The binder covered a surface of aspartate kinase, or one domain of it, where a helix lay beside an exposed β-strand. The helix offered hydrophobic side chains flanked by charged ones, while the strand offered backbone groups for hydrogen bonding.

Target sequence: MKPVITNLYITQNVTLITLINVPSPIDQRAKIFSALADAGINIDMVSQTTPFKEVINISFSLNDDDFFNAIQALKVFKSSIPDLRIEVNSNNTKISLFGEAMRHTTGVFAKALELLVASNVDVKIITTSESDISFLIYSSDEKKAINALTKHYNIGI

Starting minibinder, 87 residues: SREGETPEELDARLRRVLRRIRRGEVVYLDDEDLRSFAAFMERLRRAGSKAARVSLLVDVEYDPETGRAIYRVEASYVDPDISDSDD

Co-folded model of the target and the binder:
């Protein structure tokens, strides 16, 4: 039987940015992400809420080394969006679980969460694809999360 | 950096800022201090320093008197296993 999860990947030094009260028309999001791209900042783990009262909240991750430059690129929007809040949370770890069999197996995500709960690991944001599940966690929880996941899935370090 | 401040004085001041944040204080920084603090944190991370093992929450505000950005910085997580003496 093929293992469902075959690889675990770690990305350290990850910043989570949450933009609160962004106007819901898509052109505003396009301007914001264009400003980050113009600043040379690679983003990852993008998530947004559905529109509520014509605003959305957007979260995304980037490397800690881009921390200051990301803030500089984003702060310019405070004048055109007075209610915009920019929250920046640095020093996180992204853990990615990969497995091709995942696309044909139910309950993989639920089990991964159970393992993290059992290890008292809090998760800040989650992104998924057919063969990948990524979690953003506190860097202080990195070791215990890796130990729980590698033990259960029998992944060699 | 501030006028007349040596690199050693800046480093000491930023180390004090980090200590205050790690102990649960909210610290307010302007643009120049945030730039310096970010660079300081990057140097600590590259050096493997235990002091860099902190999750920061930065809320971007603006000062209505000057119109300039002001940054509210605090620790979003404090590891209970890390002793203050390791700071």
């Amino acid at each position: 039987m093929k293992p469902v999860i075959t690889n675990l990947y770690i990305t350290q030094n990850v910043t989570l940015i949450t933009l609160i009260n962004v106007p819901s028309p898509i052109d505003q999001r396009a301007k914001i992400f264009s400003a980050l791209a113009d600043a040379g900042i690679n983003i990852d783990m993008v998530s947004q809420t559905t529109p509520f009262k014509e605003v959305i909240n957007i979260s995304f991750s980037l490397n800690d080394d881009d921390f200051f430059n990301a803030i500089q690129a984003l702060k310019v929007f405070k004048s055109s969006i007075p209610d915009l809040r920019i929250e920046v949370n640095s020093n996180n770890t992204k853990i990615s679980l990969f497995g091709e069999a995942m696309r044909h197996t139910t309950g993989v995500f639920a089990k991964a969460l159970e393992l993290l709960v059992a290890s008292n690991v809090d998760v800040k944001i989650i992104t998924t694809s057919e063969s990948d599940i990524s979690f953003l966690i506190y860097s202080s929880d990195e070791k215990k999360a890796i130990n729980a996941l590698t033990k259960h899935y029998n992944i060699g370090i | 950096s501030r006028e007349g401040e040596t690199p050693e004085e800046l480093d000491a001041r930023l180390r004090r800022v980090l200590r205050r944040i790690r102990r649960g204080e909210v610290v307010y920084l302007d643009d120049e201090d945030l730039r310096s603090f970010a660079a300081f944190m990057e140097r600590l991370r590259r050096a493997g320093s235990k002091a860099a093992r902190v999750s920061l929450l930065v809320d971007v505000e603006y000062d209505p008197e000057t119109g300039r950005a002001i940054y509210r910085v605090e620790a979003s997580y404090v590891d209970p296993d890390i002793s203050d003496s390791d700071d």

The binder's second helix rested on target Phe67, Phe68 and Ile71, and its second strand paired with target Val88 and Ser90. All structures were computed, and each change in binding was a model's prediction about the interface, not a measurement. Each variant was compared with its parent, the best design up to that point.

The first variant, Arg35Glu with Glu42Ile, was predicted to bind better. Both sites lay in the second helix. Position 35 rested against target Phe68 with either charge. Binder Glu42 had sat close to target Asp65, and isoleucine kept that contact without placing two negative charges together. Relief of repulsion was a plausible explanation, though neither mutation was tested alone. This variant became the parent.

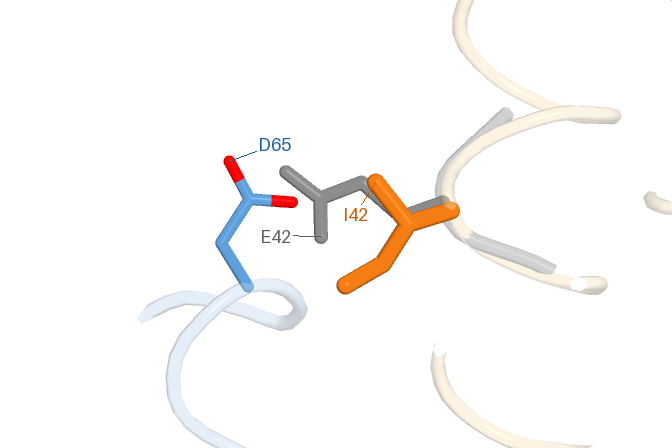
Glu42Ile beside target Asp65, with the old side chain in gray, the new one in orange and the target in blue. Here and below, any dashes link polar atoms that lie close in one sampled model; a bond that most other predictions lack is treated as absent in the text.

Combining Val58Ala, Val60Asp and Asp79Gln gave a far poorer predicted binder. In the parent, the second strand's Val58 and Val60 lay against target Phe67 and Ile86, respectively, and loop residue Asp79 touched target Ser140. The variant could not be placed reliably on the target. Shrinking one hydrophobic side chain and charging another probably undermined the strand's packing, but the three effects could not be separated. The parent was kept.

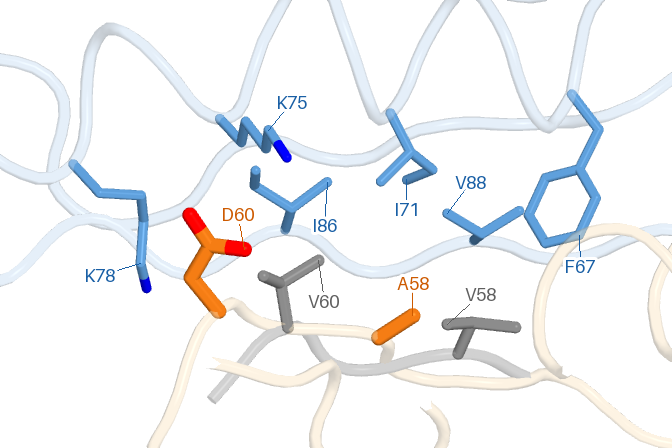
Val58Ala and Val60Asp with target Phe67, Ile71, Lys75, Lys78, Ile86 and Val88.

Val58Arg alone was predicted to diminish binding sharply. Valine had contacted target Phe67 while its backbone paired with target Val88, and with arginine no dependable binding arrangement emerged. A long, charged side chain presumably did not suit this hydrophobic spot between the target's helix and strand. The mutation was dropped.

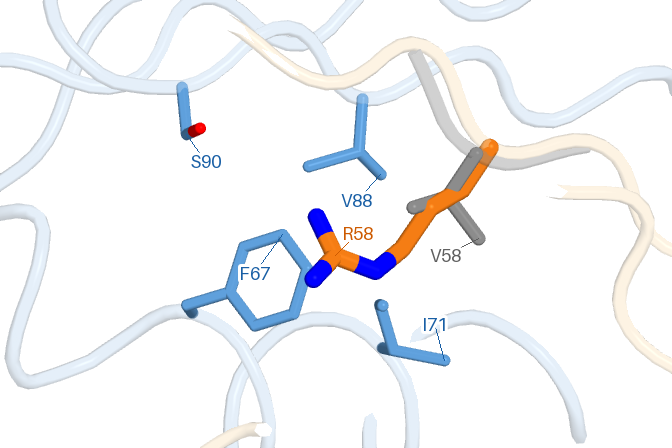
Val58Arg, laid onto the parent's pose, with target Phe67, Ile71, Val88 and Ser90.

With Ala52Asn, the design was predicted to bind about as well as before. The larger loop residue settled against target Asn91, which alanine had only grazed. The binder shifted, and its Arg53 reached target Tyr138 and Ser140, while its second strand lost hydrogen bonds to target Ser90 and Asn91 and gained one to Asn89. Gains and losses seemed to cancel, and the parent stayed.

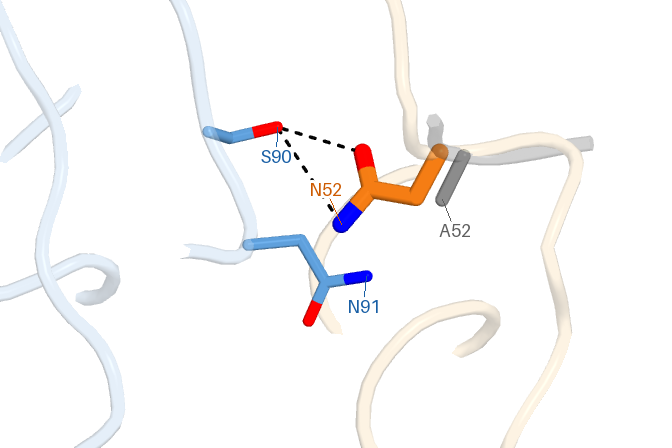
Ala52Asn with target Ser90 and Asn91, the parent laid onto the new pose.

Val58Ile was predicted to boost binding. Isoleucine kept the contact with target Phe67, but the binder shifted so that this residue's backbone paired with target Ile86 in place of Val88. Binder Asp31 gained a hydrogen bond to target Gln72, while binder Arg45 lost its salt bridge to target Asp65. Isoleucine shares valine's strand-favoring branched shape, and its extra carbon may have filled the site more fully. The mutation was carried forward.

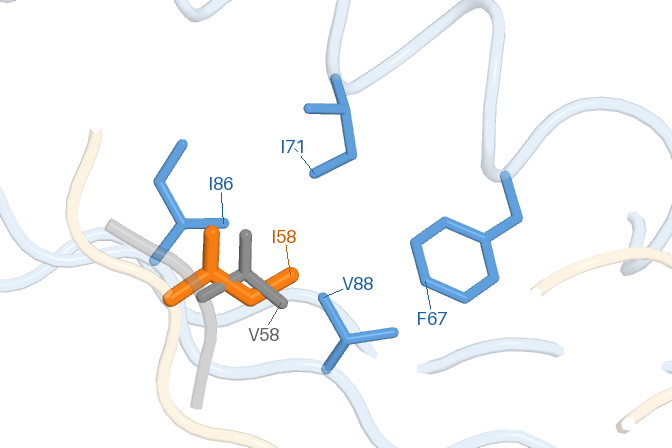
Val58Ile with target Phe67, Ile71, Ile86 and Val88, the parent laid onto the new pose.

The variant carrying Leu34Met and Arg46Lys was predicted to bind worse. In the second helix, Leu34 had touched target Phe68 and Ile71, whereas methionine touched Phe67 and Phe68. Position 46 made only glancing contact with either side chain. Elsewhere, binder Arg45 lost its salt bridge to target Asp64, and binder Arg53 left target Tyr138 and Ser140. These indirect losses may have mattered, and neither mutation was retained.

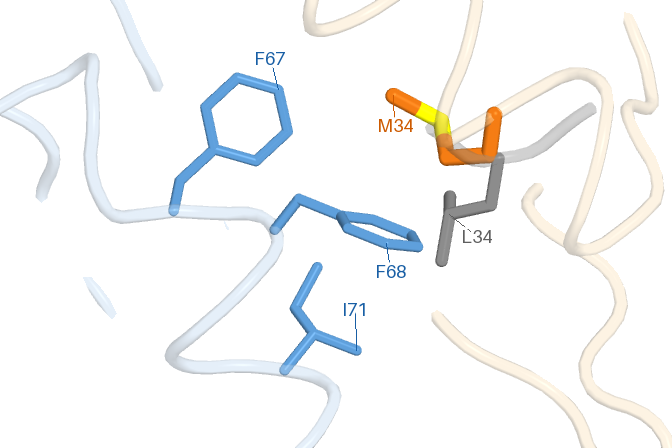
Leu34Met with target Phe67, Phe68 and Ile71.

Glu35Arg, Ala38Lys and Tyr71His together made a much poorer predicted binder. Position 35 still rested on target Phe68. Lys38 reached target Asp64 and Asp65, but also put a long, charged residue against Phe67, where alanine had fitted. In the binder's third strand, Tyr71 had leaned on target Ile71 and hydrogen-bonded to Gln72 and Lys75, all of which the shorter histidine scarcely reached. Crowding at 38 or lost reach at 71 could have explained the result, and the parent stood.

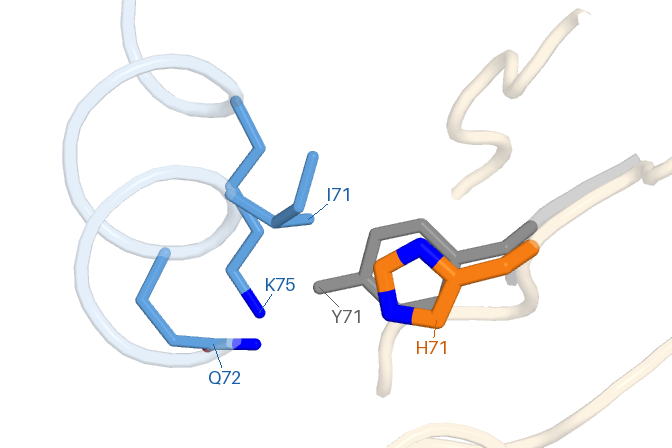
The binder's Tyr71His with target Ile71, Gln72 and Lys75.

A variant with Glu8Ala, Arg53Asn and Ile58Asp was predicted to bind far worse. It had no reliable position on the target and was discarded. Glu8, in the binder's first helix, had made no steady contact, while binder Arg53 had engaged target Tyr138, Ser140 and Asp141. Binder Ile58 had lain against target Phe67, where burying a carboxylate would probably be costly, although this variant did not isolate that effect.

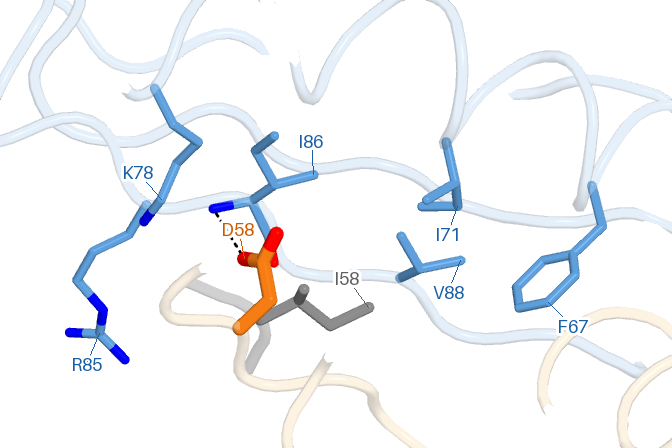
Ile58Asp with target Phe67, Ile71, Lys78, Arg85, Ile86 and Val88.

Pairing Val54Phe with Tyr71Ile was predicted to diminish binding greatly. In the second strand, position 54 lost its backbone hydrogen bond to target Asn89. Isoleucine at binder position 71, lacking tyrosine's length and hydroxyl, gave up the contacts with target Ile71 and Gln72 and merely brushed Lys75. The binder seemed to have loosened its hold on both strand and helix, and the parent was unchanged.

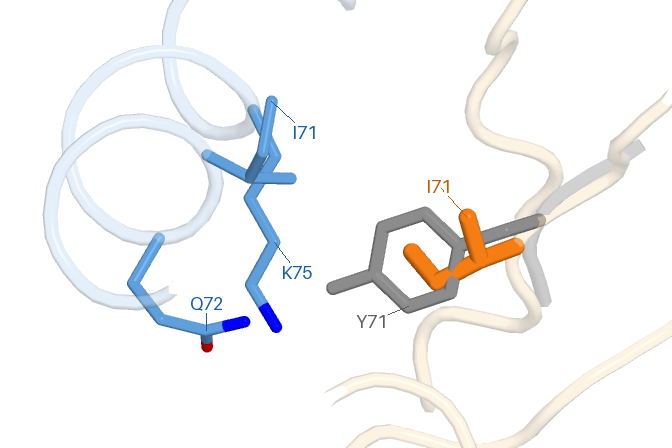
The binder's Tyr71Ile with target Ile71, Gln72 and Lys75.

On its own, Arg53Asn left predicted binding essentially unchanged. Asparagine still touched target Tyr138 but lost the hydrogen bond to Ser140 and the salt bridge to Asp141. New hydrogen bonds from binder Arg45 to target Asn89, Ser90 and Asn91 may have compensated. The mutation was not kept, but its neutrality pointed to Ile58Asp as the likely problem in the earlier variant containing both.

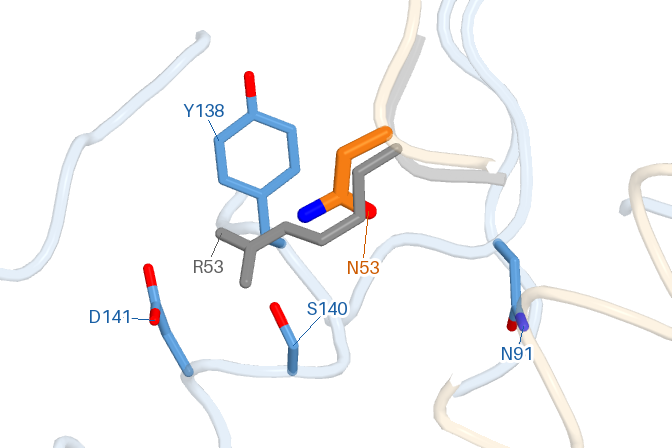
Arg53Asn with target Asn91, Tyr138, Ser140 and Asp141.

Ile42Gln, Arg45Leu and Leu56Val together produced a better predicted binder. Gln42 stayed against target Asp64 and added a hydrogen bond to its backbone, which isoleucine's side chain could not make. Leu45 gave up arginine's salt bridge to target Asp64 and hydrogen bond to Asn91, and nestled against Ser90 and Asn91. Position 56 kept its backbone pairing with target Val88, and binder Arg46 gained a hydrogen bond to target Asn13. This end of the helix may have been better seated, though no single mutation could be credited. All three entered the parent.

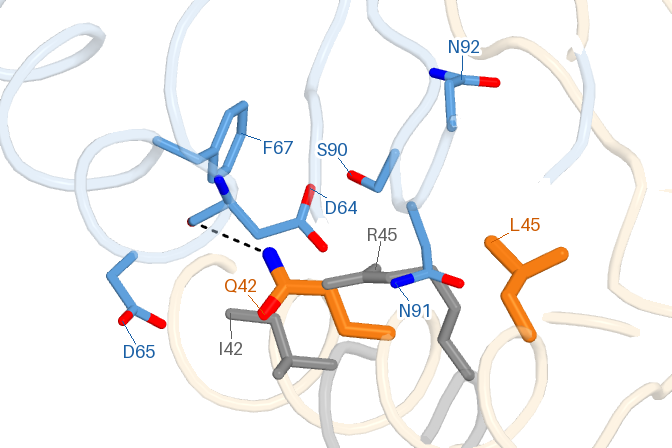
Arg45Leu and Ile42Gln with target Asp64, Asp65, Phe67, Ser90, Asn91 and Asn92.

The reversion Ile58Val was predicted to bind far worse. Valine preserved the backbone pairing with target Ile86 but lost isoleucine's packing against that residue. Binder Asp59 also lost its salt bridge to target Arg85, and binder Asp31 its hydrogen bond to target Gln72. Isoleucine had now outperformed valine in two backgrounds, suggesting that its extra bulk helped seat the strand, and it stayed.

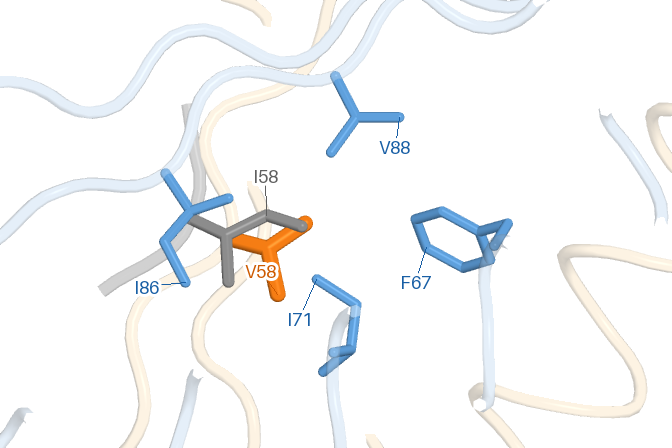
Ile58Val with target Phe67, Ile71, Ile86 and Val88.

Arg46Leu yielded a much poorer predicted binder. Leucine could not replace arginine's hydrogen bond to target Asn13 and hardly reached it. The bond from binder Gln42 to the backbone of target Asp64 also vanished, as did the packing of binder Ile58 on target Ile86. The long, polar arginine appeared to steady the helix in this parent, and it was retained.

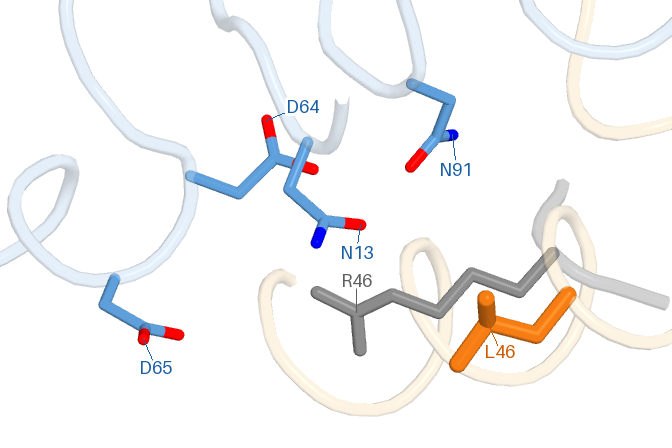
Arg46Leu with target Asn13, Asp64, Asp65 and Asn91.

Asp31Met was predicted to diminish binding severely. From the second helix, aspartate had touched target Phe68, hydrogen-bonded to Gln72 and formed a salt bridge with Lys75. With methionine, no trustworthy complex was obtained. A hydrophobic side chain apparently could not stand in for those polar interactions, so the aspartate remained.

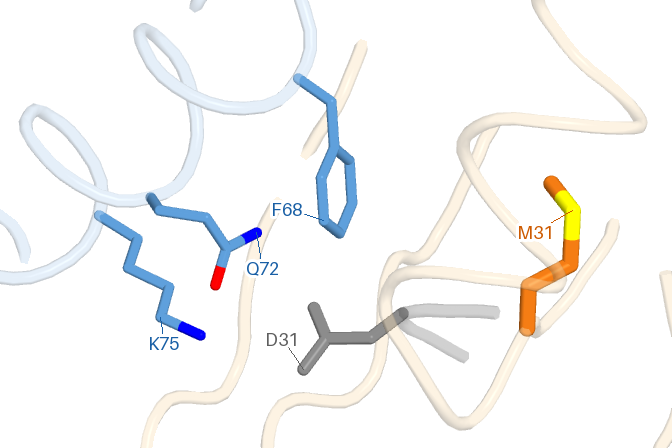
Asp31Met, laid onto the parent's pose, with target Phe68, Gln72 and Lys75.

With Gln42Ser and Asp59Pro, the design was predicted to bind much worse. The binder shifted, and serine hydrogen-bonded to target Asp65 instead of the backbone of Asp64. Proline removed the salt bridges from position 59 to target Lys78 and Arg85, and its ring may also have distorted the second strand. The two effects were not separated, and neither mutation was adopted.

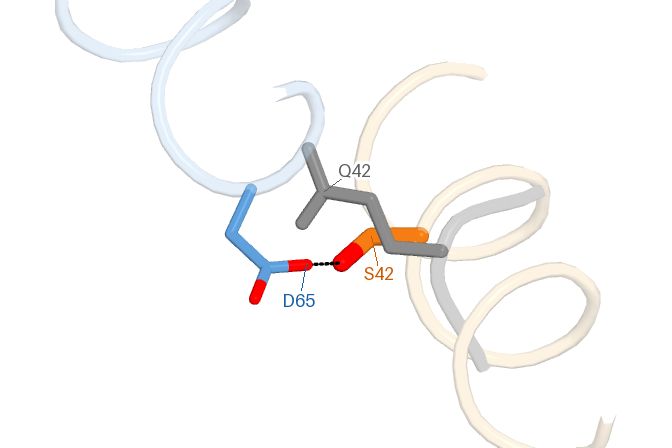
Gln42Ser with target Asp65, the parent laid onto the new pose.

The best design overall carried Arg35Glu, Glu42Gln, Arg45Leu, Leu56Val and Val58Ile, and it was predicted to bind far better than the starting binder.

Final sequence: SREGETPEELDARLRRVLRRIRRGEVVYLDDEDLESFAAFMQRLLRAGSKAARVSVLIDVEYDPETGRAIYRVEASYVDPDISDSDD

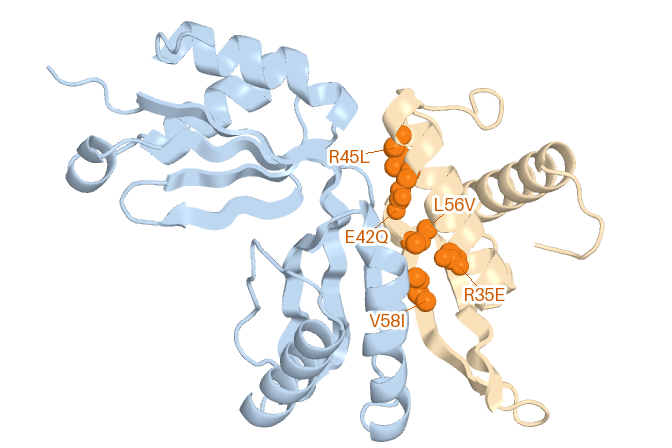
The whole final complex, with the target in pale blue, the binder in pale orange and the side chains that differ from the start as orange spheres.

The predictions favored a binder that paired its second strand with target Ile86 and Val88 while anchoring itself on the neighboring helix. Single mutations gave the clearest evidence, supporting a branched hydrophobe at binder position 58, with isoleucine ahead of valine, an aspartate at 31 facing target Gln72 and Lys75, and an arginine at 46 reaching target Asn13.

Combined mutations gave more tentative support to a small residue at binder position 38, a neutral hydrogen-bonding glutamine at 42, leucine at 45, an acid at 59 near target Lys78 and Arg85, and tyrosine at 71. The binder's loop positions 52 and 53 each tolerated asparagine. The predictions disfavored charge or reduced bulk at 58, hydrophobic replacements at 31 and 46 and, less certainly, aspartate at 60, proline at 59 or a shorter side chain at 71.